Side-chain chemistry at the interface between a minibinder and an Rrf2 family regulator

A surface that mixes rings, charges and exposed backbone poses a double problem: a binder must cover the nonpolar parts while replacing the hydrogen bonds that polar groups lose with their water. The site studied here, on an Rrf2 family transcriptional regulator from Bacteroidota, was of this kind, with proline, histidine and phenylalanine among lysines and acidic residues.

The target sequence was: MFSKTCEYAIRAMIFIAQKSKQQCKTGIKEIAKEISAPEHFIAKILQDLCRNGLLQSSKGPTGGFYLDANSQKCTLLEIVKVIDGDKLFYGCALGLDSCSENKPCPLHHQFKIVRQDIYDMLKNAKVDELQEQLESRLAFLKQ

The starting design, a 92-residue minibinder, was: NNKKLFSEEQKKELLSQMKSIIKEEYEIYKKAVKNGEDVTFEDFVEDVFNVTVDELDELFKAYYDEEFAYEFYAQMDKTFKKYEKLYKEFLQ

Structure prediction before any mutation:
């Protein structure tokens, strides 16, 4: 489904969104600890997200990573495109180099429909809405 | 599926290059500190990370080897921790 890198990126964005709602910025060490990944692996992911405008950073003793109001509404599709590009949405299910509309593999049309549904789902999934839903489920489970 | 993976030779070479870059930049950093320049160990780490990432970004995009990418950056972490230890000893 998602690459492992995308899973880490999505989890990081949700964590940063939660902290940003508390008006807290977060550093790489805290994020890497929360995600359970090497610091420089997380640093590379966050650098890509910042370079593409999905994440903000500030320097100094009160600095760190945060989501502004626009970035809180960023979609999972935007994150996946930054991290993996369009590779989730292309290619043959059987791994054929020349699979095409001209010579489709047996699964070509079925996967085209599935990919469109995945695309639409990711396009409509927003970081702030997912953060809120997960927080509500965790509060329910803690009762 | 039709993933491009790094060969074992490529993995060894890239890890060796990363470690060599960190070693060489550490010696330059030590000279800068001896000369009285106001540079921190964190400045050194950031400088090396940016160089390494910029040089390898297109290569990692061309190869869909997530396991090696994760390992590469994990080894980078270990290598920096080694030099942080040496640096703290150097200051004493």
């Amino acid at each position: 489904m998602f690459s492992k890198t995308c899973e880490y990126a999505i989890r990081a964005m949700i964590f940063i969104a939660q902290k940003s709602k508390q008006q807290c910025k977060t550093g790489i060490k805290e994020i890497a600890k929360e995600i359970s990944a090497p610091e420089h692996f997380i640093a590379k992911i966050l650098q890509d997200l910042c370079r593409n405008g999905l994440l903000q950073s500030s320097k100094g003793p009160t600095g760190g990573f945060y989501l502004d109001a626009n970035s809180q509404k960023c979609t999972l599709l935007e994150i996946v495109k930054v991290i993996d590009g369009d590779k989730l949405f292309y290619g043959c299910a059987l791994g054929l180099d020349s699979c095409s509309e001209n010579k489709p593999c047996p699964l070509h049309h079925q996967f085209k429909i599935v990919r469109q549904d995945i695309y639409d789902m990711l396009k409509n999934a927003k970081v702030d809405e997912l953060q809120e839903q997960l927080e509500s489920r965790l509060a329910f489970l803690k009762q | 599926n039709n993933k491009k993976l790094f060969s074992e030779e490529q993995k060894k070479e890239l890890l060796s290059q990363m470690k060599s870059i960190i070693k060489e930049e550490y010696e330059i950093y030590k000279k800068a500190v001896k000369n009285g320049e106001d540079v921190t160990f964190e400045d050194f780490v950031e400088d090396v990370f940016n160089v390494t990432v910029d040089e390898l970004d297109e290569l990692f995009k061309a190869y869909y080897d997530e396991e090696f990418a994760y390992e590469f950056y994990a080894q980078m972490d270990k290598t920096f921790k080694k030099y942080e230890k040496l640096y703290k000893e150097f200051l004493q």

The binder engaged the target mainly through its second and third helices, which met the target's stretch from Pro38 to Lys44 and its N-terminal region. All structures were modelled, and every effect on binding described here came from a computed assessment of the interface, not from a measurement. Each round began from the best design so far and was compared with it.

1. Ala74Trp + Asp77His had a strongly negative predicted effect, and the starting design was retained. In the binder's third helix, Ala74 had rested against the target's Pro38, while Asp77 had hydrogen-bonded to the backbone of the target's Glu39 and His40 and to the His40 side chain. The variant could not be placed reliably. Tryptophan may have crowded the proline, and histidine may have been a poor substitute for a carboxylate, but the round did not separate these possibilities.

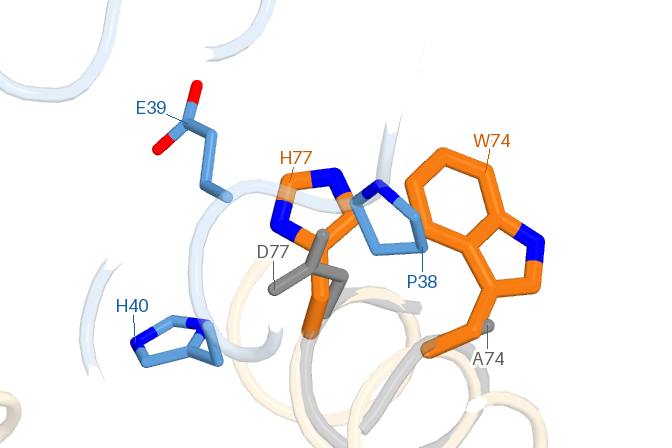
Ala74Trp + Asp77His is overlaid on the earlier pose, with old side chains in gray, new ones in orange and the target's Pro38, Glu39 and His40 in blue. Throughout, dashed lines are the polar contacts of just the one model drawn; the text counts only contacts that most of the models share.

2. Glu89Lys gave higher predicted affinity and was carried forward. This position, near the end of the binder's third helix, made no persistent contact with the target as either residue, so direct contacts did not explain the gain. Reversing a charge on an acidic binder may have acted through overall electrostatics or helix stability.

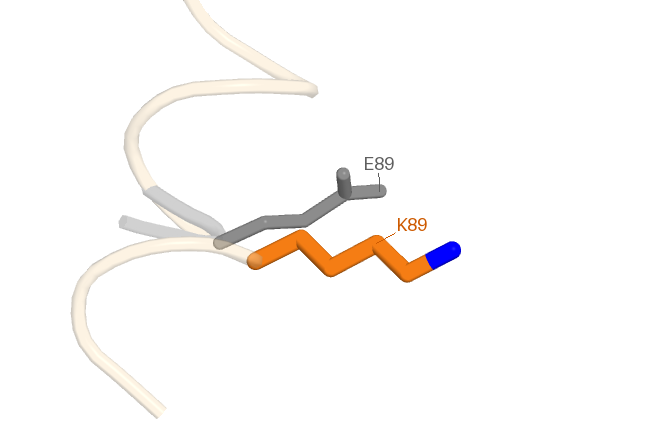
Glu89Lys is shown with no target residue near enough to be drawn.

3. Tyr29Phe left predicted affinity essentially unchanged and was not kept. The edit removed a hydroxyl from the binder's first helix while preserving the aromatic ring, and neither residue engaged the target in a sustained way.

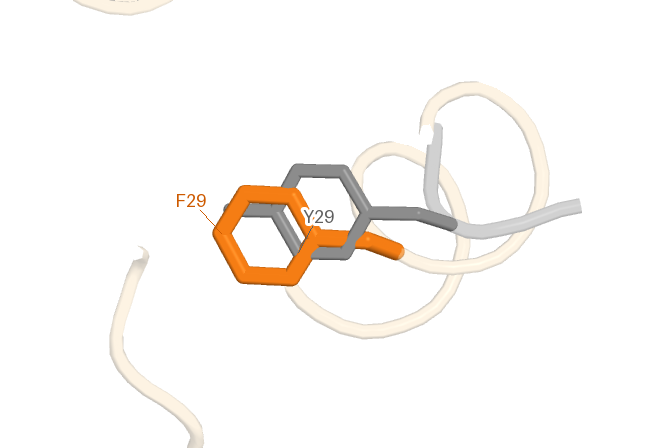
Tyr29Phe is shown without any target residue in drawing range.

4. For Val53Tyr the predicted effect was neutral, and valine stayed. Val53, in the binder's second helix, had touched the target's Lys44. Tyrosine kept that contact, reached the target's Gln47 and Arg51, and hydrogen-bonded to its Asp48. Elsewhere, binder Asp57 settled against target Lys44 and binder Tyr64 gained a hydrogen bond to target Lys87, but binder Asn50 lost its bond to target Gln47. That loss, or the cost of stripping water from polar groups, may have offset the additions.

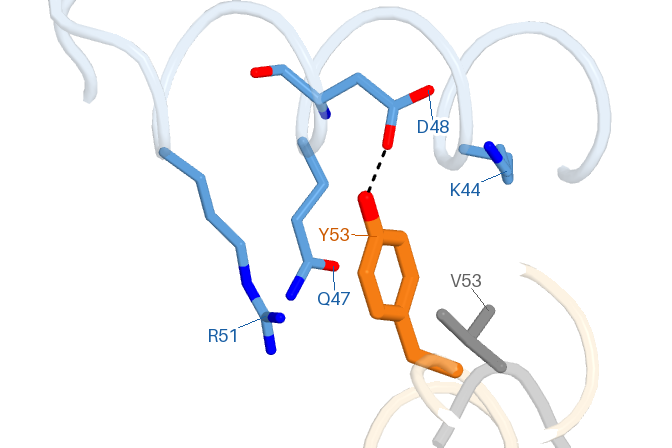
Val53Tyr is shown with the target's Lys44, Gln47, Asp48 and Arg51.

5. With Phe49His + Tyr73Leu, predicted affinity was far lower, and the pair was discarded. Phe49, in the binder's second helix, had covered the target's His40, Ala43 and Lys44, while Tyr73, in the third, had lain against the target's His40 and Phe41. No dependable binding geometry emerged. A smaller, more polar ring together with an aliphatic side chain probably covered this patch poorly, although neither edit could be blamed alone.

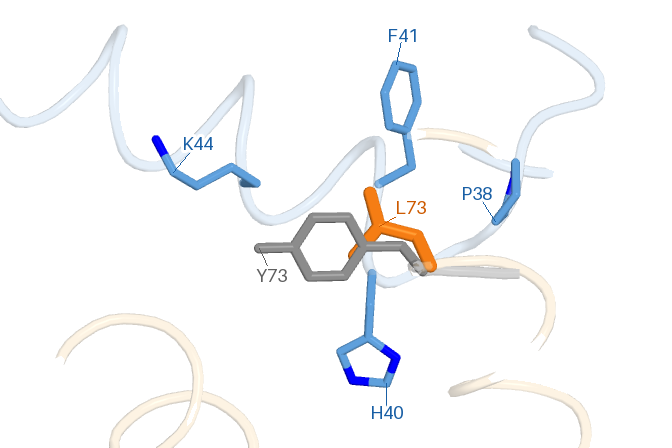
Tyr73Leu is overlaid on the earlier pose beside the target's Pro38, His40, Phe41 and Lys44.

6. Tyr70Leu + Asp77Leu produced a large negative predicted effect and was set aside. From the binder's third helix, Tyr70 had spanned the target's Tyr8, Ala37, Pro38 and Phe41, and Asp77 had bonded to the nearby target backbone. The variant's placement was too uncertain to assign contacts. Leucine offers neither the broad face of tyrosine nor the hydrogen-bond acceptors of aspartate, so either loss could have mattered.

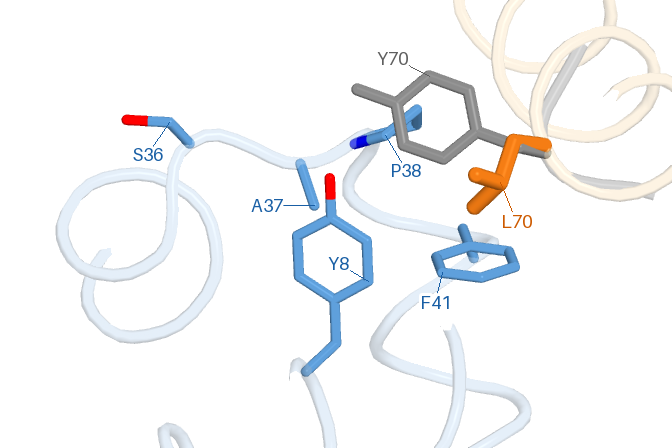
Tyr70Leu is superimposed on the earlier pose with the target's Tyr8, Ser36, Ala37, Pro38 and Phe41.

7. Glu66Asn + Tyr70Trp gave much lower predicted affinity and was not adopted. Glu66, early in the binder's third helix, had lain against the target's Ser3 and Lys4 and hydrogen-bonded to the backbone of its Lys4 and Thr5 and to the Thr5 side chain. Modelling did not settle on a bound arrangement. The shorter, neutral asparagine might have weakened those bonds, or the larger indole might have fitted badly where tyrosine had met the target's Tyr8 and Phe41.

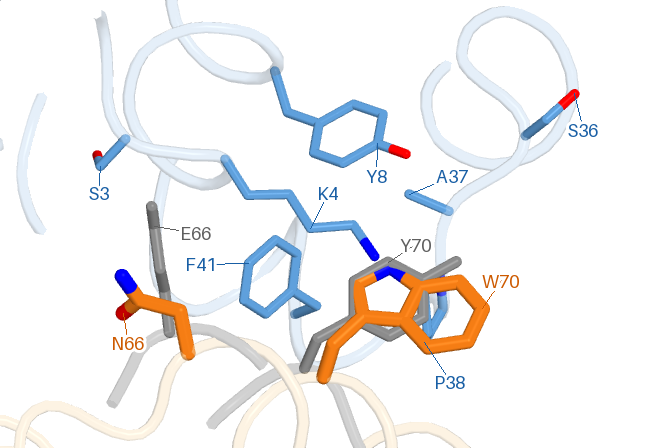
Glu66Asn + Tyr70Trp appears with the target's Ser3, Lys4, Tyr8, Ser36, Ala37, Pro38 and Phe41.

8. The predicted effect of Phe49Ile + Met76Arg was strongly negative, and neither edit was kept. Binder Phe49 and Met76 had both contacted the target's His40, from the second and third helices respectively. No trustworthy complex was obtained. Plausibly, branched isoleucine could not reproduce the flat phenyl surface, or arginine brought an unfavorable charge near the target's His40 and Lys44.

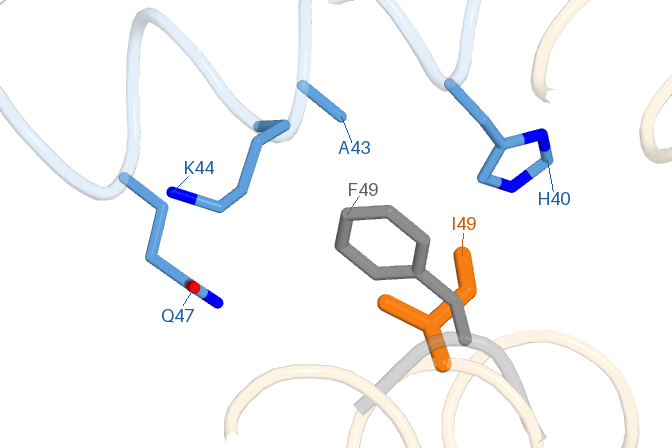
Phe49Ile is overlaid on the earlier pose with the target's His40, Ala43, Lys44 and Gln47.

9. Phe49Tyr, made alone, left predicted affinity far lower, so phenylalanine was retained. The only addition was a hydroxyl on the ring that had covered the target's His40, Ala43 and Lys44, yet the binder could no longer be positioned with confidence. This isolated binder position 49 as sensitive and suggested that the ring tip had either no spare room or no partner for a polar group.

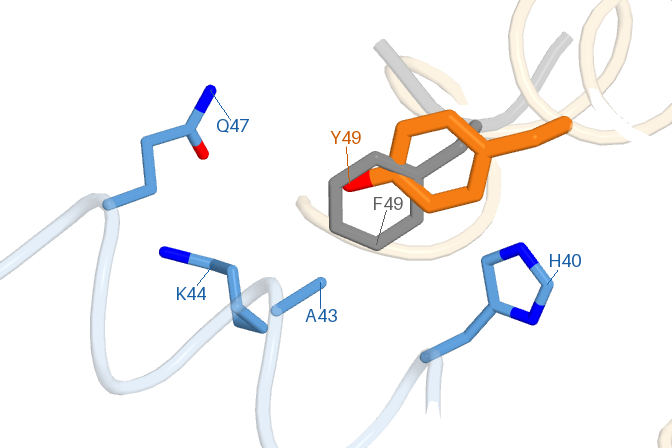
Phe49Tyr is drawn beside the target's His40, Ala43, Lys44 and Gln47.

10. Phe49Asn + Val53Thr had a large negative predicted effect and was dropped. The original binder residues, a helical turn apart, had both made nonpolar contact with the target's Lys44, whose side chain is hydrocarbon below its charged tip. The new contacts could not be established. Making this face more polar probably removed useful packing, in keeping with the other edits at position 49, although the threonine's share was unknown.

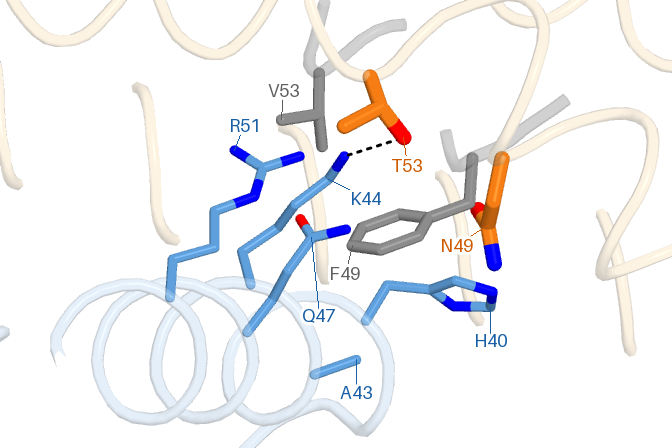
Phe49Asn + Val53Thr is shown with the target's His40, Ala43, Lys44, Gln47 and Arg51.

11. After Tyr64Asn, predicted affinity was about the same, and the edit was not carried forward. In the loop between the binder's second and third helices, tyrosine had leaned against the target's Lys87, whereas asparagine hydrogen-bonded to it. The two interactions were apparently of similar, perhaps small, value.

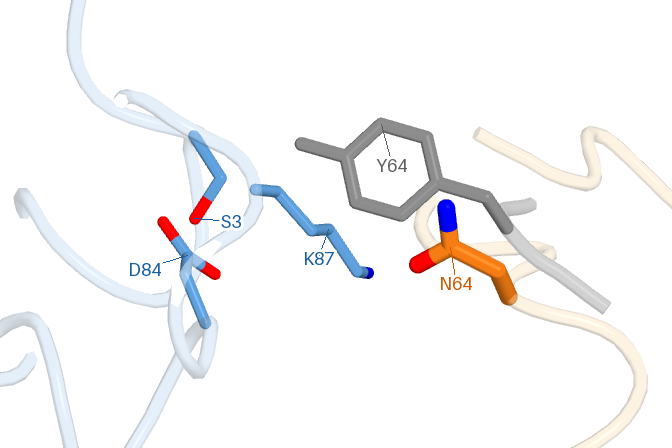
Tyr64Asn appears with the target's Ser3, Asp84 and Lys87.

12. Val53Asn + Ala69Met was neutral in its predicted effect, leaving the best design so far in place. Binder position 53 exchanged contact with the target's Lys44 for a hydrogen bond to its Gln47. In the binder's third helix, Ala69 had only grazed the target's Phe41, whereas methionine lay against both Phe41 and Lys44. Either both edits were tolerated or their effects cancelled.

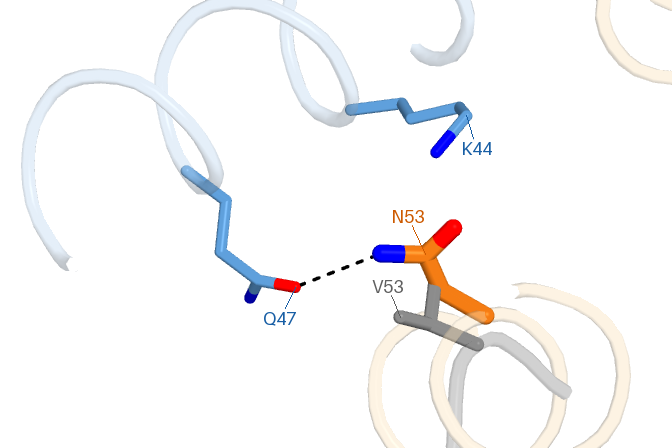
Val53Asn is drawn with the target's Lys44 and Gln47.

13. Val48Ala + Tyr64Asp had a positive predicted effect, and both edits joined Glu89Lys in the best design so far. Position 48, in the binder's second helix, had no lasting target contact before or after, and aspartate at 64 gave up the contact with the target's Lys87. The new contacts arose elsewhere: binder Asp57 settled against target Lys44, and binder Glu66 hydrogen-bonded to target Ser3 while also approaching the like-charged target Asp84. A small adjustment in how the binder sat might explain the gain, but neither edit could be credited individually.

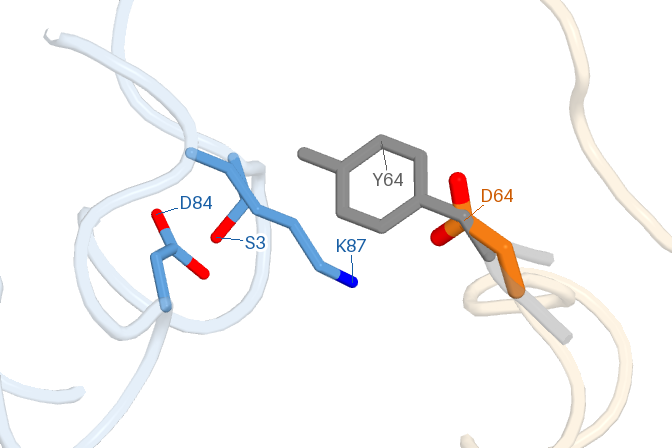
Tyr64Asp is shown with the target's Ser3, Asp84 and Lys87.

14. With Asp77Arg + Phe80Tyr, predicted affinity was far lower, and the pair was rejected. Binder Asp77 had bonded to the backbone of the target's Glu39 and His40, and Phe80, a turn further along the third helix, had contacted that histidine. The variant had no reliable placement. Arginine's side chain cannot accept hydrogen bonds from backbone amides, which offered a likely explanation, but the added hydroxyl at position 80 could also have contributed.

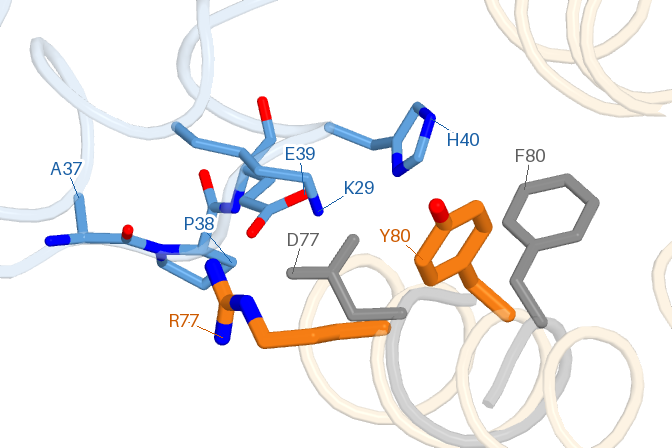
Asp77Arg + Phe80Tyr is overlaid on the earlier pose with the target's Lys29, Ala37, Pro38, Glu39 and His40.

15. Ala74Ser made no appreciable difference to predicted affinity and was not retained. Serine rested against the target's Pro38 as alanine had, suggesting that a small polar group was acceptable there. Binder Glu66 lost both its hydrogen bond to target Ser3 and its proximity to target Asp84, changes that may have balanced.

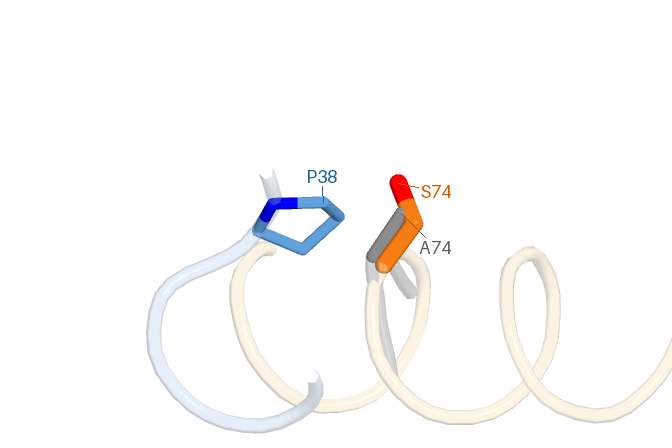
Ala74Ser is drawn beside the target's Pro38.

16. The predicted effect of Glu66Asn alone was neutral, and glutamate stayed. Asparagine kept a hydrogen bond to the target's Thr5 but lost the backbone bonds and the contacts with its Ser3 and Lys4. Relief of repulsion from the target's Asp84 may have compensated. This result pointed to Tyr70Trp, or the combination, as the cause of the loss in round 7, although the underlying design had since changed.

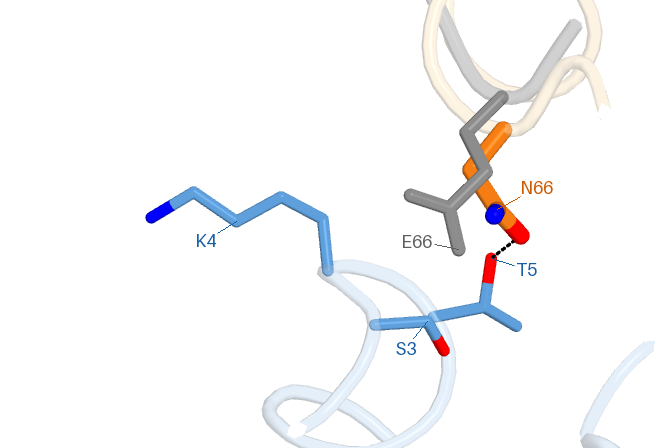
Glu66Asn appears with the target's Ser3, Lys4 and Thr5.

17. Ala74Leu + Phe80Leu left predicted affinity roughly level and was not kept. Binder Leu74 maintained contact with the target's Pro38, while Leu80 only brushed the target's His40, against which phenylalanine had rested. Binder Glu66 again lost its bond to target Ser3 and its closeness to target Asp84. Tolerance at both edited positions strengthened the inference that losing Asp77 mattered in rounds 1 and 14, without clearing the tryptophan or tyrosine used there.

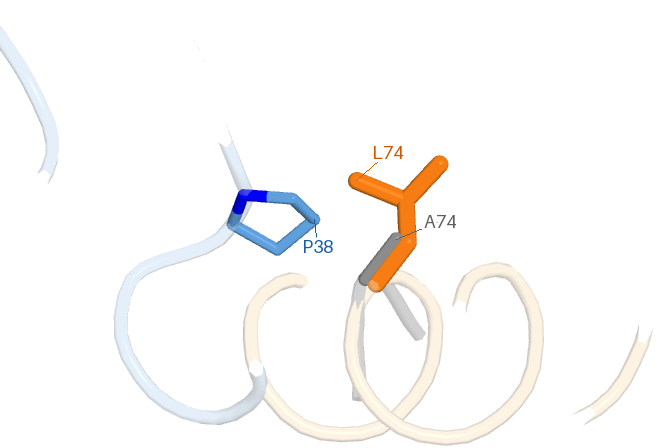
Ala74Leu is shown beside the target's Pro38.

The best design overall carried Val48Ala + Tyr64Asp + Glu89Lys. Its predicted affinity was far higher than that of the starting design, and its interface was modelled with confidence.

Its sequence was: NNKKLFSEEQKKELLSQMKSIIKEEYEIYKKAVKNGEDVTFEDFVEDAFNVTVDELDELFKAYDDEEFAYEFYAQMDKTFKKYEKLYKKFLQ

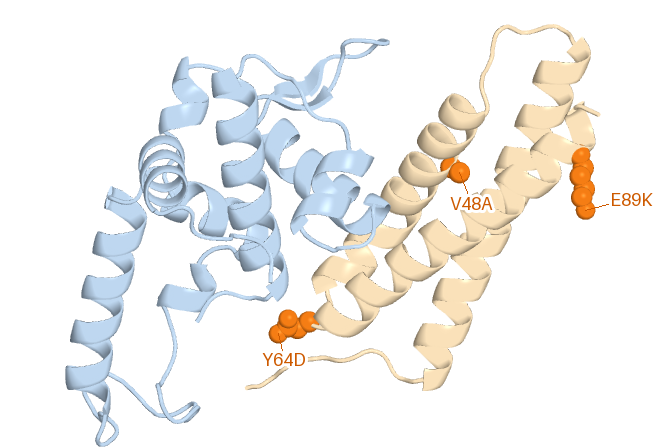
The whole final complex is shown with the target in pale blue, the binder in pale orange and the side chains changed by Val48Ala + Tyr64Asp + Glu89Lys as orange spheres.

Taken together, the predictions favored a binder that surrounded the target's Pro38, His40, Phe41 and Lys44 with aromatic and nonpolar side chains and offered a carboxylate to the backbone of its Glu39 and His40. The clearest preference was for phenylalanine at binder position 49, where even tyrosine was strongly disfavored. Binder Asp77 and Tyr70 were supported by repeated losses, though always in paired edits, and Tyr73 and Met76 more weakly, since each was changed only alongside Phe49. The predictions therefore argued against polar or branched replacements at 49, resizing the side chain at 70 and removing the acid at 77.

Around this core, the favored design kept a salt bridge from binder Asp57 to target Lys44, with hydrogen bonds from binder Asn50 to target Gln47 and from binder Glu66 to the target's N-terminal region. Binder positions 53, 66, 69, 74 and 80 each accepted some substitution, but extra contacts there did not raise predicted affinity. The predictions also favored lysine at binder position 89 and alanine at 48 together with aspartate at 64, none of which held a persistent contact with the target, so their benefit was presumably indirect.